Target, the DUF1285 domain-containing protein from Leptonema illini: MSLETITDIHVDERGQWWNATERLIHEGILFFFKSNLYRAADGRFFIRSEFGDRTETGWLRAVRGFPIFADRTLVEPERGVVRLVLDNGLILERRGEQLSVGDADLVWTDLLPSELHPALGERSVPVRLRPGAMSSLAAFLEEDGEHWALNLGGEKQTLAEKIPDFTSDPGR

Starting nanobody, numbered sequentially along the chain: EVQLQASGGGLVQAGGSLRLSCAASRSISTMLSAGWYRQAPGKQRELVASIFSNGSTYYPDSVKGRFAISRDNAENTVYLQMNSLKPEDTAVYYCNTVNMRLNEFWGQGTQVTVSS

The predicted pose of the binder on its target:
């Protein structure tokens, strides 16, 4: 049995979550929402969870900024990877080529459908590194011409310059 | 509207255990979450445990492994089992629930005091 609702939940440009005009600050509820967040093929974001014999899907009103953040970065130079500890409870393993750099202090990555629930989600969910996560990464970042690279174990891994895609709302 | 009544607080020695109960006036099985918060004097209120409608739980690092939240839907009651208590756990403990429309309901606080 499946129930779908268009909610008043939205994420603003700063990554703050709202229910209509009230900011969501309940740490447990935010963790629950972020750990059950998916993106449909049409680009809309939804929260899905199973409650016994029913499935509930709540469509977010809008997502105008990063819905999920990495709070910490653990650098493993001998393995040539970094590990991102997300605020949705996941830990991601990334090479520099899987990280993207943008305007001033923006480093982000895609949370891939294959890293989400196997039967849900058809598009990636964008994840931004918080300043604390950046601090651990910064010691391994180098400018390489007009690009940024991670130097892990002596190998340069060039960061992507991909632009995050938040807009899938019908407001264009 | 949900009315919540927390109980089970008291004085306990460090290393000891305590179980808090939060009785709800309505079915808690229809709530998005139930949880426990605590507030020590001069500090901000902090979450210590949440249990969600799908049965999953959340704990911050400060209590993970020591505290366990559970619920009994038949009795409309949420429990917090607190083990290996430390003086730093001394606080007023509050239970809350959040419904599917994200309205929050809070219980009265119950004092927990952990002596050294």
């Amino acid at each position: 049995m499946s129930l779908e609702t268009i909610t008043d939940i939205h994420v603003d440009e700063r990554g703050q979550w709202w229910n209509a005009t009230e900011r969501l600050i309940h740490e447990g509820i935010l963790f629950f929402f972020k750990s059950n967040l998916y993106r449909a093929a049409d680009g809309r974001f939804f929260i899905r969870s199973e409650f016994g014999d029913r499935t509930e899907t709540g469509w977010l009103r809008a997502v105008r900024g990063f819905p999920i953040f990495a709070d910490r970065t653990l650098v493993e130079p001998e393995r040539g990877v970094v590990r991102l500890v997300l605020d949705n409870g996941l830990i991601l393993e990334r090479r520099g080529e899987q990280l993207s750099v943008g305007d001033a202090d923006l480093v982000w990555t895609d949370l891939l459908p294959s890293e989400l629930h196997p039967a849900l989600g058809e598009r990636s969910v964008p994840v931004r590194l918080r300043p604390g996560a950046m601090s651990s990464l910064a010691a391994f970042l180098e400018e390489d011409g007009e690009h940024w690279a991670l130097n892990l174990g002596g190998e340069k891994q060039t960061l992507a310059e991909k632009i995050p895609d938040f807009t899938s709302d019908p407001g264009r | 509207e949900v009315q919540l009544q927390a109980s089970g607080g008291g004085l306990v020695q460090a290393g000891g255990s305590l179980r808090l109960s939060c009785a709800a006036s309505r079915s808690i099985s229809t709530m998005l979450s139930a949880g426990w918060y605590r507030q020590a004097p001069g500090k901000q209120r902090e979450l210590v445990a949440s249990i969600f409608s799908n049965g999953s739980t959340y704990y911050p690092d400060s209590v993970k492994g020591r505290f366990a939240i559970s619920r009994d839907n038949a009795e409309n009651t949420v429990y917090l089992q607190m083990n290996s208590l430390k003086p730093e756990d001394t606080a007023v403990y509050y239970c809350n629930t959040v419904n599917m429309r994200l309205n929050e309901f809070w219980g009265q606080g119950t004092q927990v005091t952990v002596s050294s």

All structures and effects on binding here are computed rather than measured, and reflect how a predictive model judges the interface.

## Design 1: position 58

With tyrosine 58 to isoleucine in CDR2, the binder likely ranks below its parent, the best design so far and here the starting nanobody. A broad aromatic ring gives way to a smaller, branched side chain. Neither version is placed reliably on the target, so the decline cannot be traced to a contact. The parent stays.

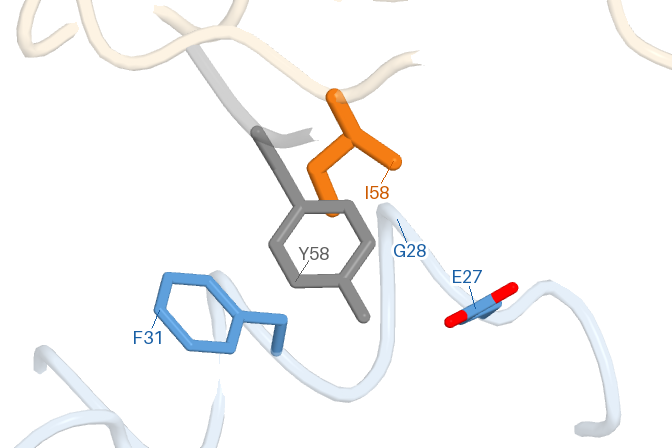
Tyrosine 58 to isoleucine near target Glu27, Gly28 and Phe31, with the old side chain gray, the new one orange and target residues blue. These views use one predicted model apiece and draw its polar contacts as dashes; the text goes by what most predictions agree on, which may be fewer bonds.

## Design 2: positions 58 and 102

The substitutions are tyrosine 58 to valine in CDR2 and leucine 102 to asparagine in CDR3, and predicted binding worsens. Both remove nonpolar surface, which could leave less to bury against the target. The binding mode remains uncertain, however, and their effects cannot be separated. Neither is kept.

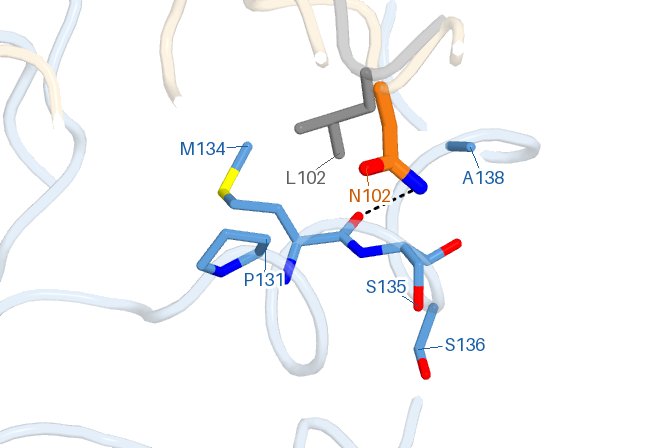
Leucine 102 to asparagine, with the old binder laid onto the new pose, near target Pro131, Met134, Ser135, Ser136 and Ala138.

## Design 3: positions 50 and 101

Introduced together, serine 50 to glycine in CDR2 and arginine 101 to lysine in CDR3 lower the predicted affinity. Glycine removes a side chain and frees the backbone, while lysine preserves the positive charge. With no dependable model of either complex, contacts offer no explanation. Both are dropped.

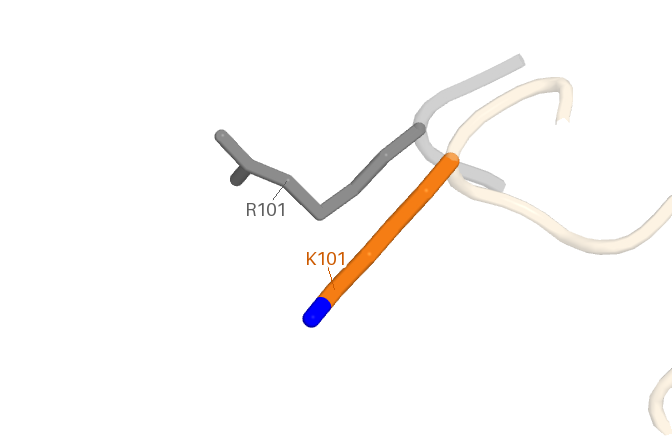
Arginine 101 to lysine, with no target residue close enough to be drawn.

## Design 4: positions 33 and 54

Serine 33 to threonine in CDR1, with asparagine 54 to aspartate in CDR2, yields a binder predicted to grip about as firmly as the parent. The first adds a methyl group and the second a negative charge. Docking stays unresolved, so the tie says little about either position, and the parent is retained.

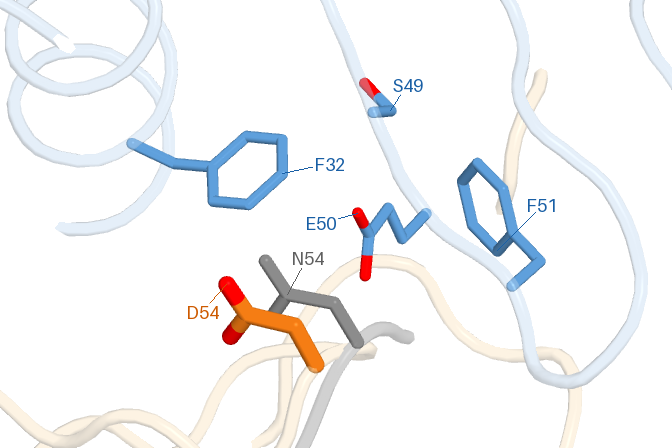
Asparagine 54 to aspartate near target Phe32, Ser49, Glu50 and Phe51.

## Design 5: position 102

Under leucine 102 to threonine, computed affinity goes down. As in design 2, this CDR3 position becomes more polar, but now the change stands alone. That suggests leucine's hydrophobic side chain is useful, although neither model is certain enough to show what it touches. Leucine stays.

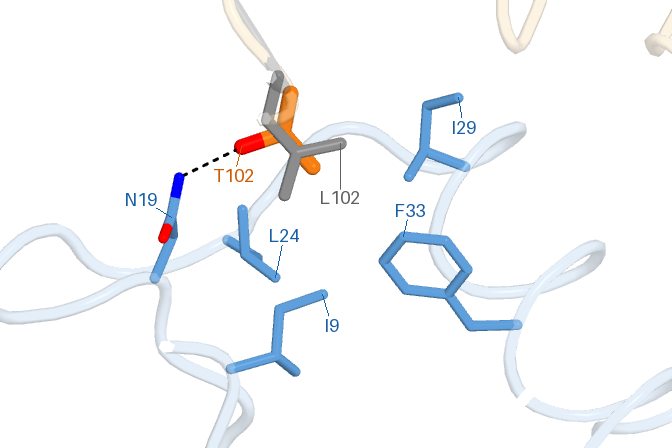
Leucine 102 to threonine near target Ile9, Asn19, Leu24, Ile29 and Phe33.

## Design 6: positions 56 and 58

With serine 56 to glutamine and tyrosine 58 to tryptophan, both in CDR2, the binder likely ranks above the parent. A well-defined complex now appears where none could be trusted before. Binder Gln56 hydrogen-bonds to Ser35 and Asn36 on a target helix, and binder Trp58 lies against Glu27, Gly28 and Phe31 of the same helix.

Glutamine carries a hydrogen-bonding amide farther out than serine can reach. Target Gly28, lacking a side chain, plausibly leaves a flat patch for the broad indole, which would also fit the poorer results with isoleucine and valine at 58. This design cannot divide the credit, and both substitutions enter the new parent.

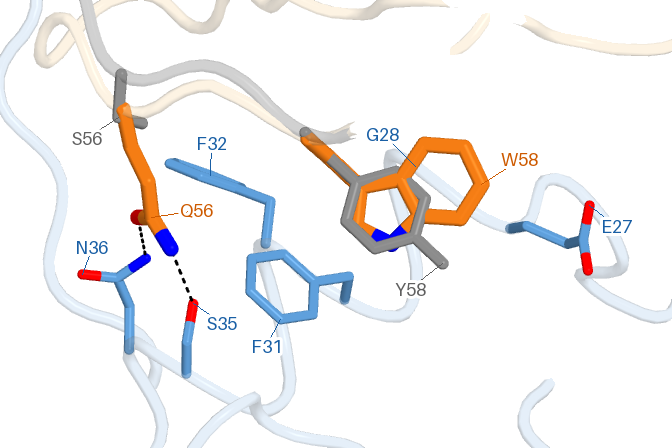
Tyrosine 58 to tryptophan and serine 56 to glutamine near target Glu27, Gly28, Phe31, Phe32, Ser35 and Asn36.

## Design 7: position 50

For serine 50 to leucine, the prediction is that binding worsens. The CDR2 serine only grazes target His26 and Gly28, whereas leucine presses against both. Meanwhile, binder Leu32 loses its contact with target Ile29. The extra bulk may shift the helix away from its seat, so that closer contact in one place costs a hydrophobic contact in another. Serine stays.

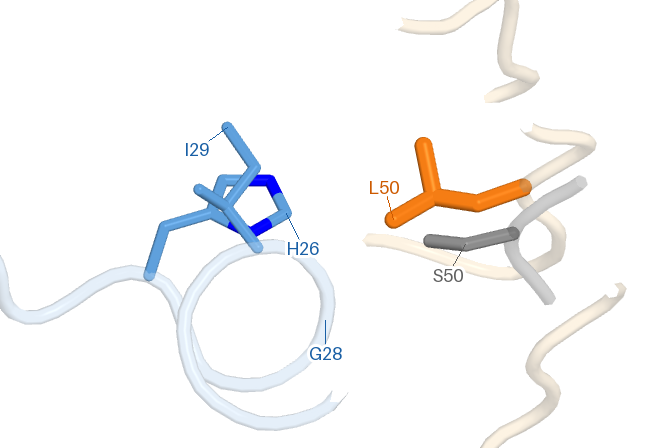
Serine 50 to leucine near target His26, Gly28 and Ile29.

## Design 8: position 34

Introduced into CDR1, alanine 34 to valine improves the predicted affinity. Neither side chain makes lasting contact with the target, so the interface does not explain the gain. Valine favors strand conformations and might fill space within the nanobody, steadying the neighboring binding residues, but that is conjecture. Val34 is carried into the new parent.

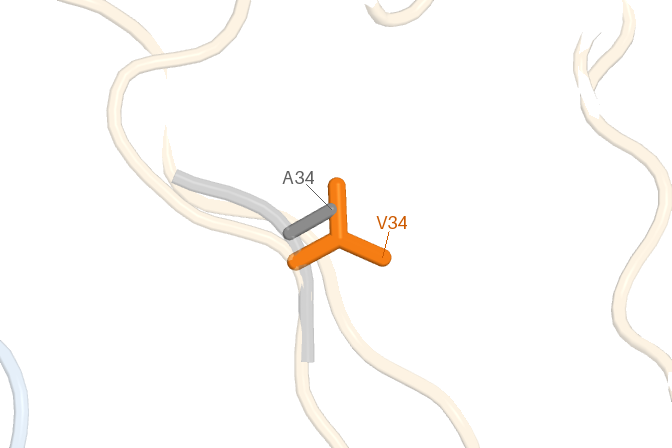
Alanine 34 to valine, with no target residue close enough to be drawn.

## Design 9: position 102

Leucine 102 to glutamate yields a binder expected to grip the target far less firmly. In the parent, this leucine rests against target Asn19 and Phe33. With glutamate, the complex is no longer reliably modelled. Burying a carboxylate beside a phenyl ring would cost hydration with little in return, a reading consistent with the earlier asparagine and threonine variants. The substitution is dropped.

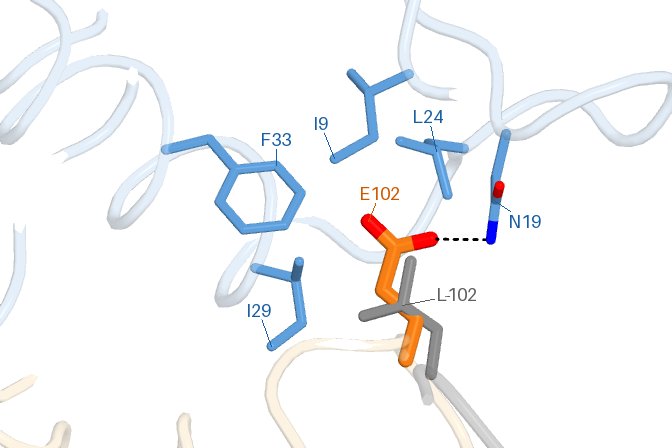
Leucine 102 to glutamate near target Ile9, Asn19, Leu24, Ile29 and Phe33.

## Design 10: positions 102 and 104

Under leucine 102 to tyrosine and glutamate 104 to valine, both in CDR3, computed affinity falls steeply. The parent's Leu102 meets target Asn19 and Phe33, and its Glu104 brushes target His26. The variant has no clear placement. Tyrosine may be too long, rigid or polar for the leucine's space, but removing the glutamate could matter too. Neither substitution is kept.

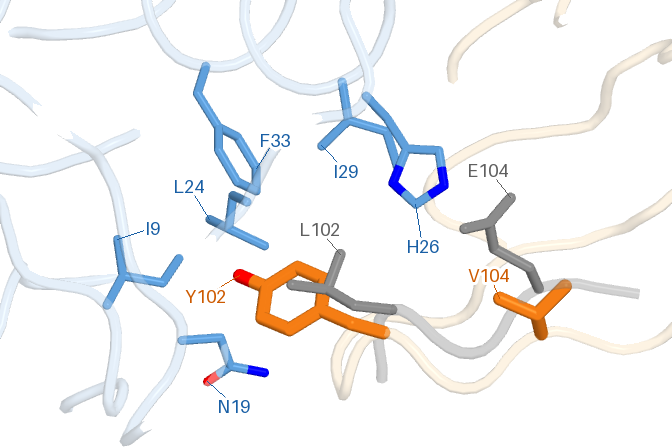
Leucine 102 to tyrosine and glutamate 104 to valine near target Asn19, Leu24, His26, Ile29 and Phe33.

## Design 11: positions 56 and 100

With glutamine 56 to serine in CDR2 and methionine 100 to tryptophan in CDR3, the binder likely ranks far below the parent. Position 56 gives up its hydrogen bonds to target Ser35 and Asn36 for a glancing contact with target Phe32. Binder Met100 lies against target Phe51, while Trp100 instead meets target Phe32, Ser49 and Glu56, hydrogen-bonding to the last. Binder Ser53 also gains a hydrogen bond to target Ser49.

The new contacts apparently fail to make up for those lost, though this pair alone cannot assign the cost. The parent stays.

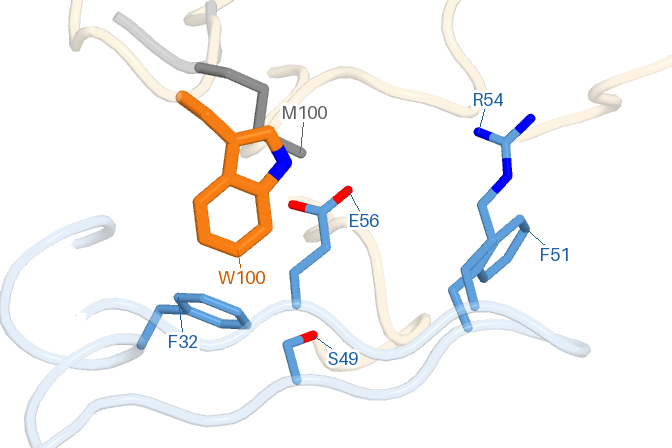
Methionine 100 to tryptophan near target Phe32, Ser49, Phe51, Arg54 and Glu56.

## Design 12: position 32

The substitution is leucine 32 to glycine, and predicted binding worsens greatly. This CDR1 leucine nestles among target Ile29, Phe32 and Phe33, a hydrophobic cluster on the helix. Glycine has no side chain to cover that cluster and also makes the loop more flexible. The model loses its defined docking, suggesting that Leu32 is a central anchor. It is retained.

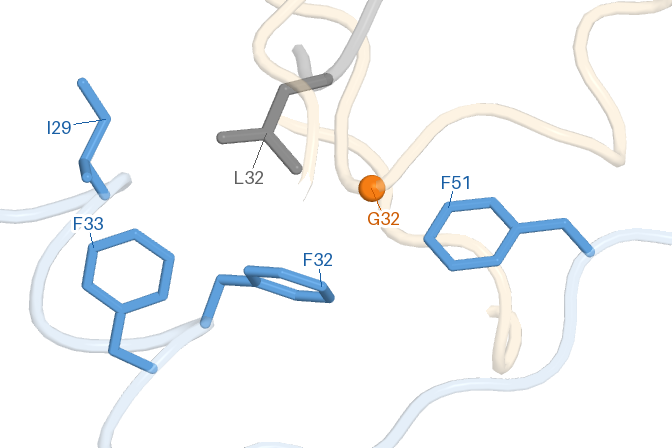
Leucine 32 to glycine near target Ile29, Phe32, Phe33 and Phe51.

## Design 13: position 101

Introduced on its own, arginine 101 to lysine leaves the predicted affinity about the same. Both side chains only skim target Asn19, and a peripheral position can plausibly accept either long, positive residue. This hints that glycine 50 was the liability in design 3, although that parent was different. With no gain, Arg101 stays.

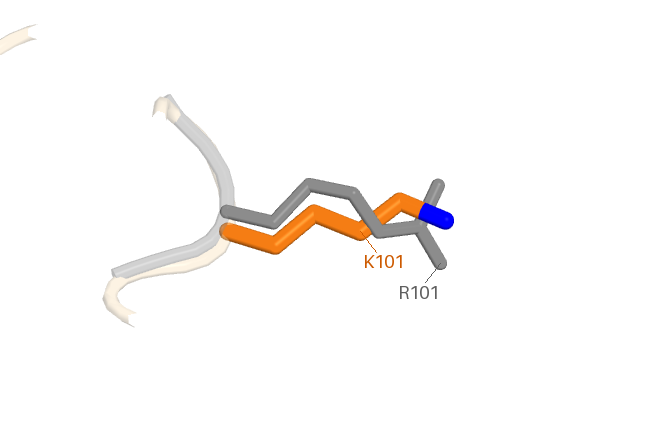
Arginine 101 to lysine, with no target residue near enough to appear.

## Design 14: position 96

Asparagine 96 to lysine yields a binder predicted to hold the target far more weakly. Asn96, at the base of CDR3, has no persistent target contact, yet the lysine variant cannot be placed with confidence. No direct contact of the asparagine accounts for this. A long, charged side chain might disturb the loop's support. The parent is unchanged.

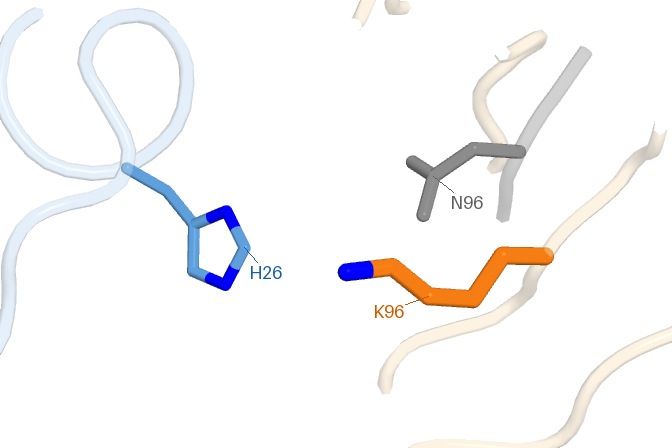
Asparagine 96 to lysine near target His26.

## Design 15: positions 52 and 98

Under phenylalanine 52 to leucine in CDR2 and valine 98 to leucine in CDR3, computed affinity drops sharply. In the parent, Phe52 covers target Gly28, Ile29 and Phe32, and Val98 also meets target Ile29. The variant's binding mode is uncertain. Both positions remain hydrophobic, so shape probably matters: one loses a flat ring and the other grows longer. Either could be responsible, and both are discarded.

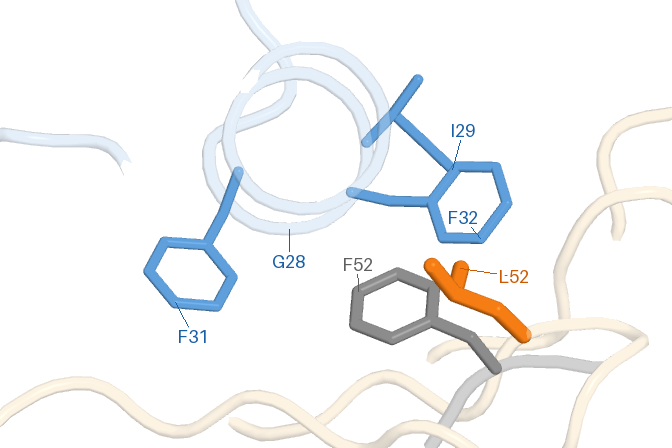
Phenylalanine 52 to leucine near target Gly28, Ile29, Phe31 and Phe32.

## Design 16: position 53

With serine 53 to threonine, the binder likely ranks alongside the parent. Both CDR2 residues sit against Phe51 on a target strand. The added methyl group seems to be tolerated without reaching a new partner, and the parent stays.

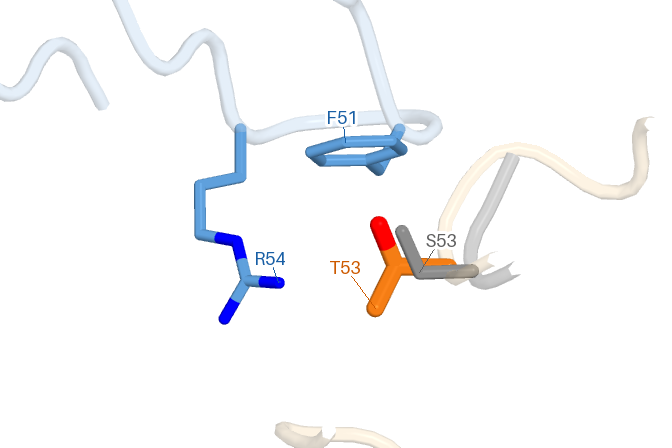
Serine 53 to threonine near target Phe51 and Arg54.

## Design 17: position 56

For glutamine 56 to serine alone, the prediction is that binding worsens. The hydrogen bonds to target Ser35 and Asn36 again disappear, leaving a faint contact with target Phe32. Binder Met100 picks up target Glu56, apparently without compensating.

This isolates a contribution from glutamine, probably through its reach. The decline is smaller than in design 11, implying that Trp100 added a cost there despite its new contacts. Gln56 stays.

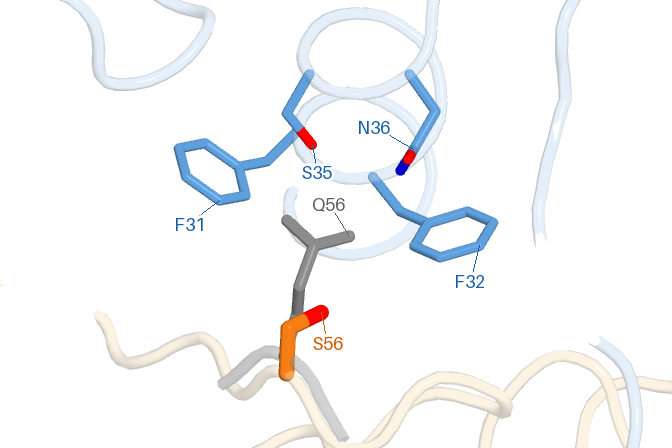
Glutamine 56 to serine near target Phe31, Phe32, Ser35 and Asn36.

## Design 18: position 53

Introduced into CDR2, serine 53 to proline greatly improves the predicted affinity. Serine meets only target Phe51, while proline lies against both Phe51 and Phe32. Elsewhere, binder Ser33 and Leu102 each gain contact with target Ile29.

Proline's nonpolar ring suits aromatic neighbors, and its restricted backbone may hold the loop in a shape that seats the helix more snugly. Since threonine made little difference, the ring and its rigidity are likelier causes than added carbon alone. Pro53 is kept.

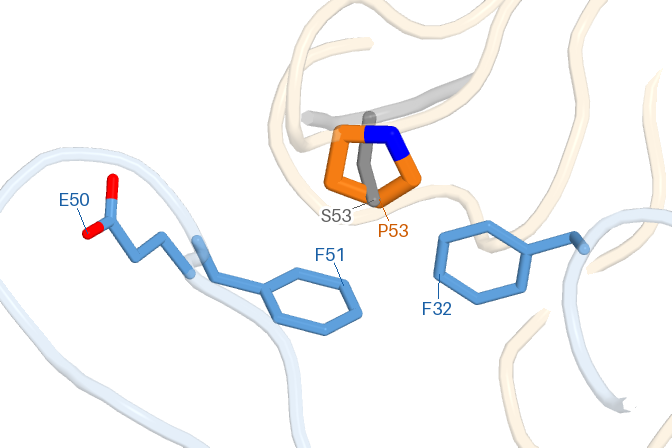
Serine 53 to proline near target Phe32, Glu50 and Phe51.

## What the predictions favor

Design 18 is the best overall, with a confidently modelled interface and far better predicted binding than the start. It carries alanine 34 to valine, serine 53 to proline, serine 56 to glutamine and tyrosine 58 to tryptophan.

Final sequence: EVQLQASGGGLVQAGGSLRLSCAASRSISTMLSVGWYRQAPGKQRELVASIFPNGQTWYPDSVKGRFAISRDNAENTVYLQMNSLKPEDTAVYYCNTVNMRLNEFWGQGTQVTVSS

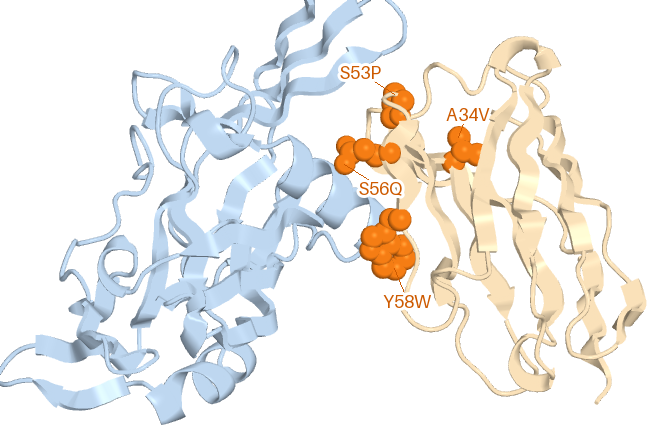
The final complex, with the target pale blue, the binder pale orange and side chains that differ from the start as orange spheres.

The predictions favor closely fitted nonpolar cover for the target helix running from Glu27 to Asn36. Binder Leu32, Ser33, Phe52, Val98 and Leu102 surround target Ile29, with Leu32 and Phe52 also meeting target Phe32. A broad aromatic at binder position 58 suits target Gly28 and Phe31. Proline at 53 bridges target Phe32 and Phe51, and flexible methionine at 100 also rests on Phe51.

Around this core, the models favor polar groups with sufficient reach, especially glutamine at 56 for target Ser35 and Asn36. Binder Asn54 hydrogen-bonds to target Ser49. In the framework, Tyr37 hydrogen-bonds to target His26 and Leu47 lies against His26 and Glu27, though neither binder residue is varied here. Away from direct contact, valine at 34 and asparagine at 96 are preferred, and position 101 accepts arginine or lysine.

The predictions disfavor stripping the side chain from 32, polar or charged residues at 102, smaller aliphatic residues at 58, serine at 56, lysine at 96, and added bulk at 50 and probably 100. Even hydrophobic exchanges at 52 and 98, made together, fare badly, so the side chains facing this helix appear to need a matching shape as well as nonpolar character.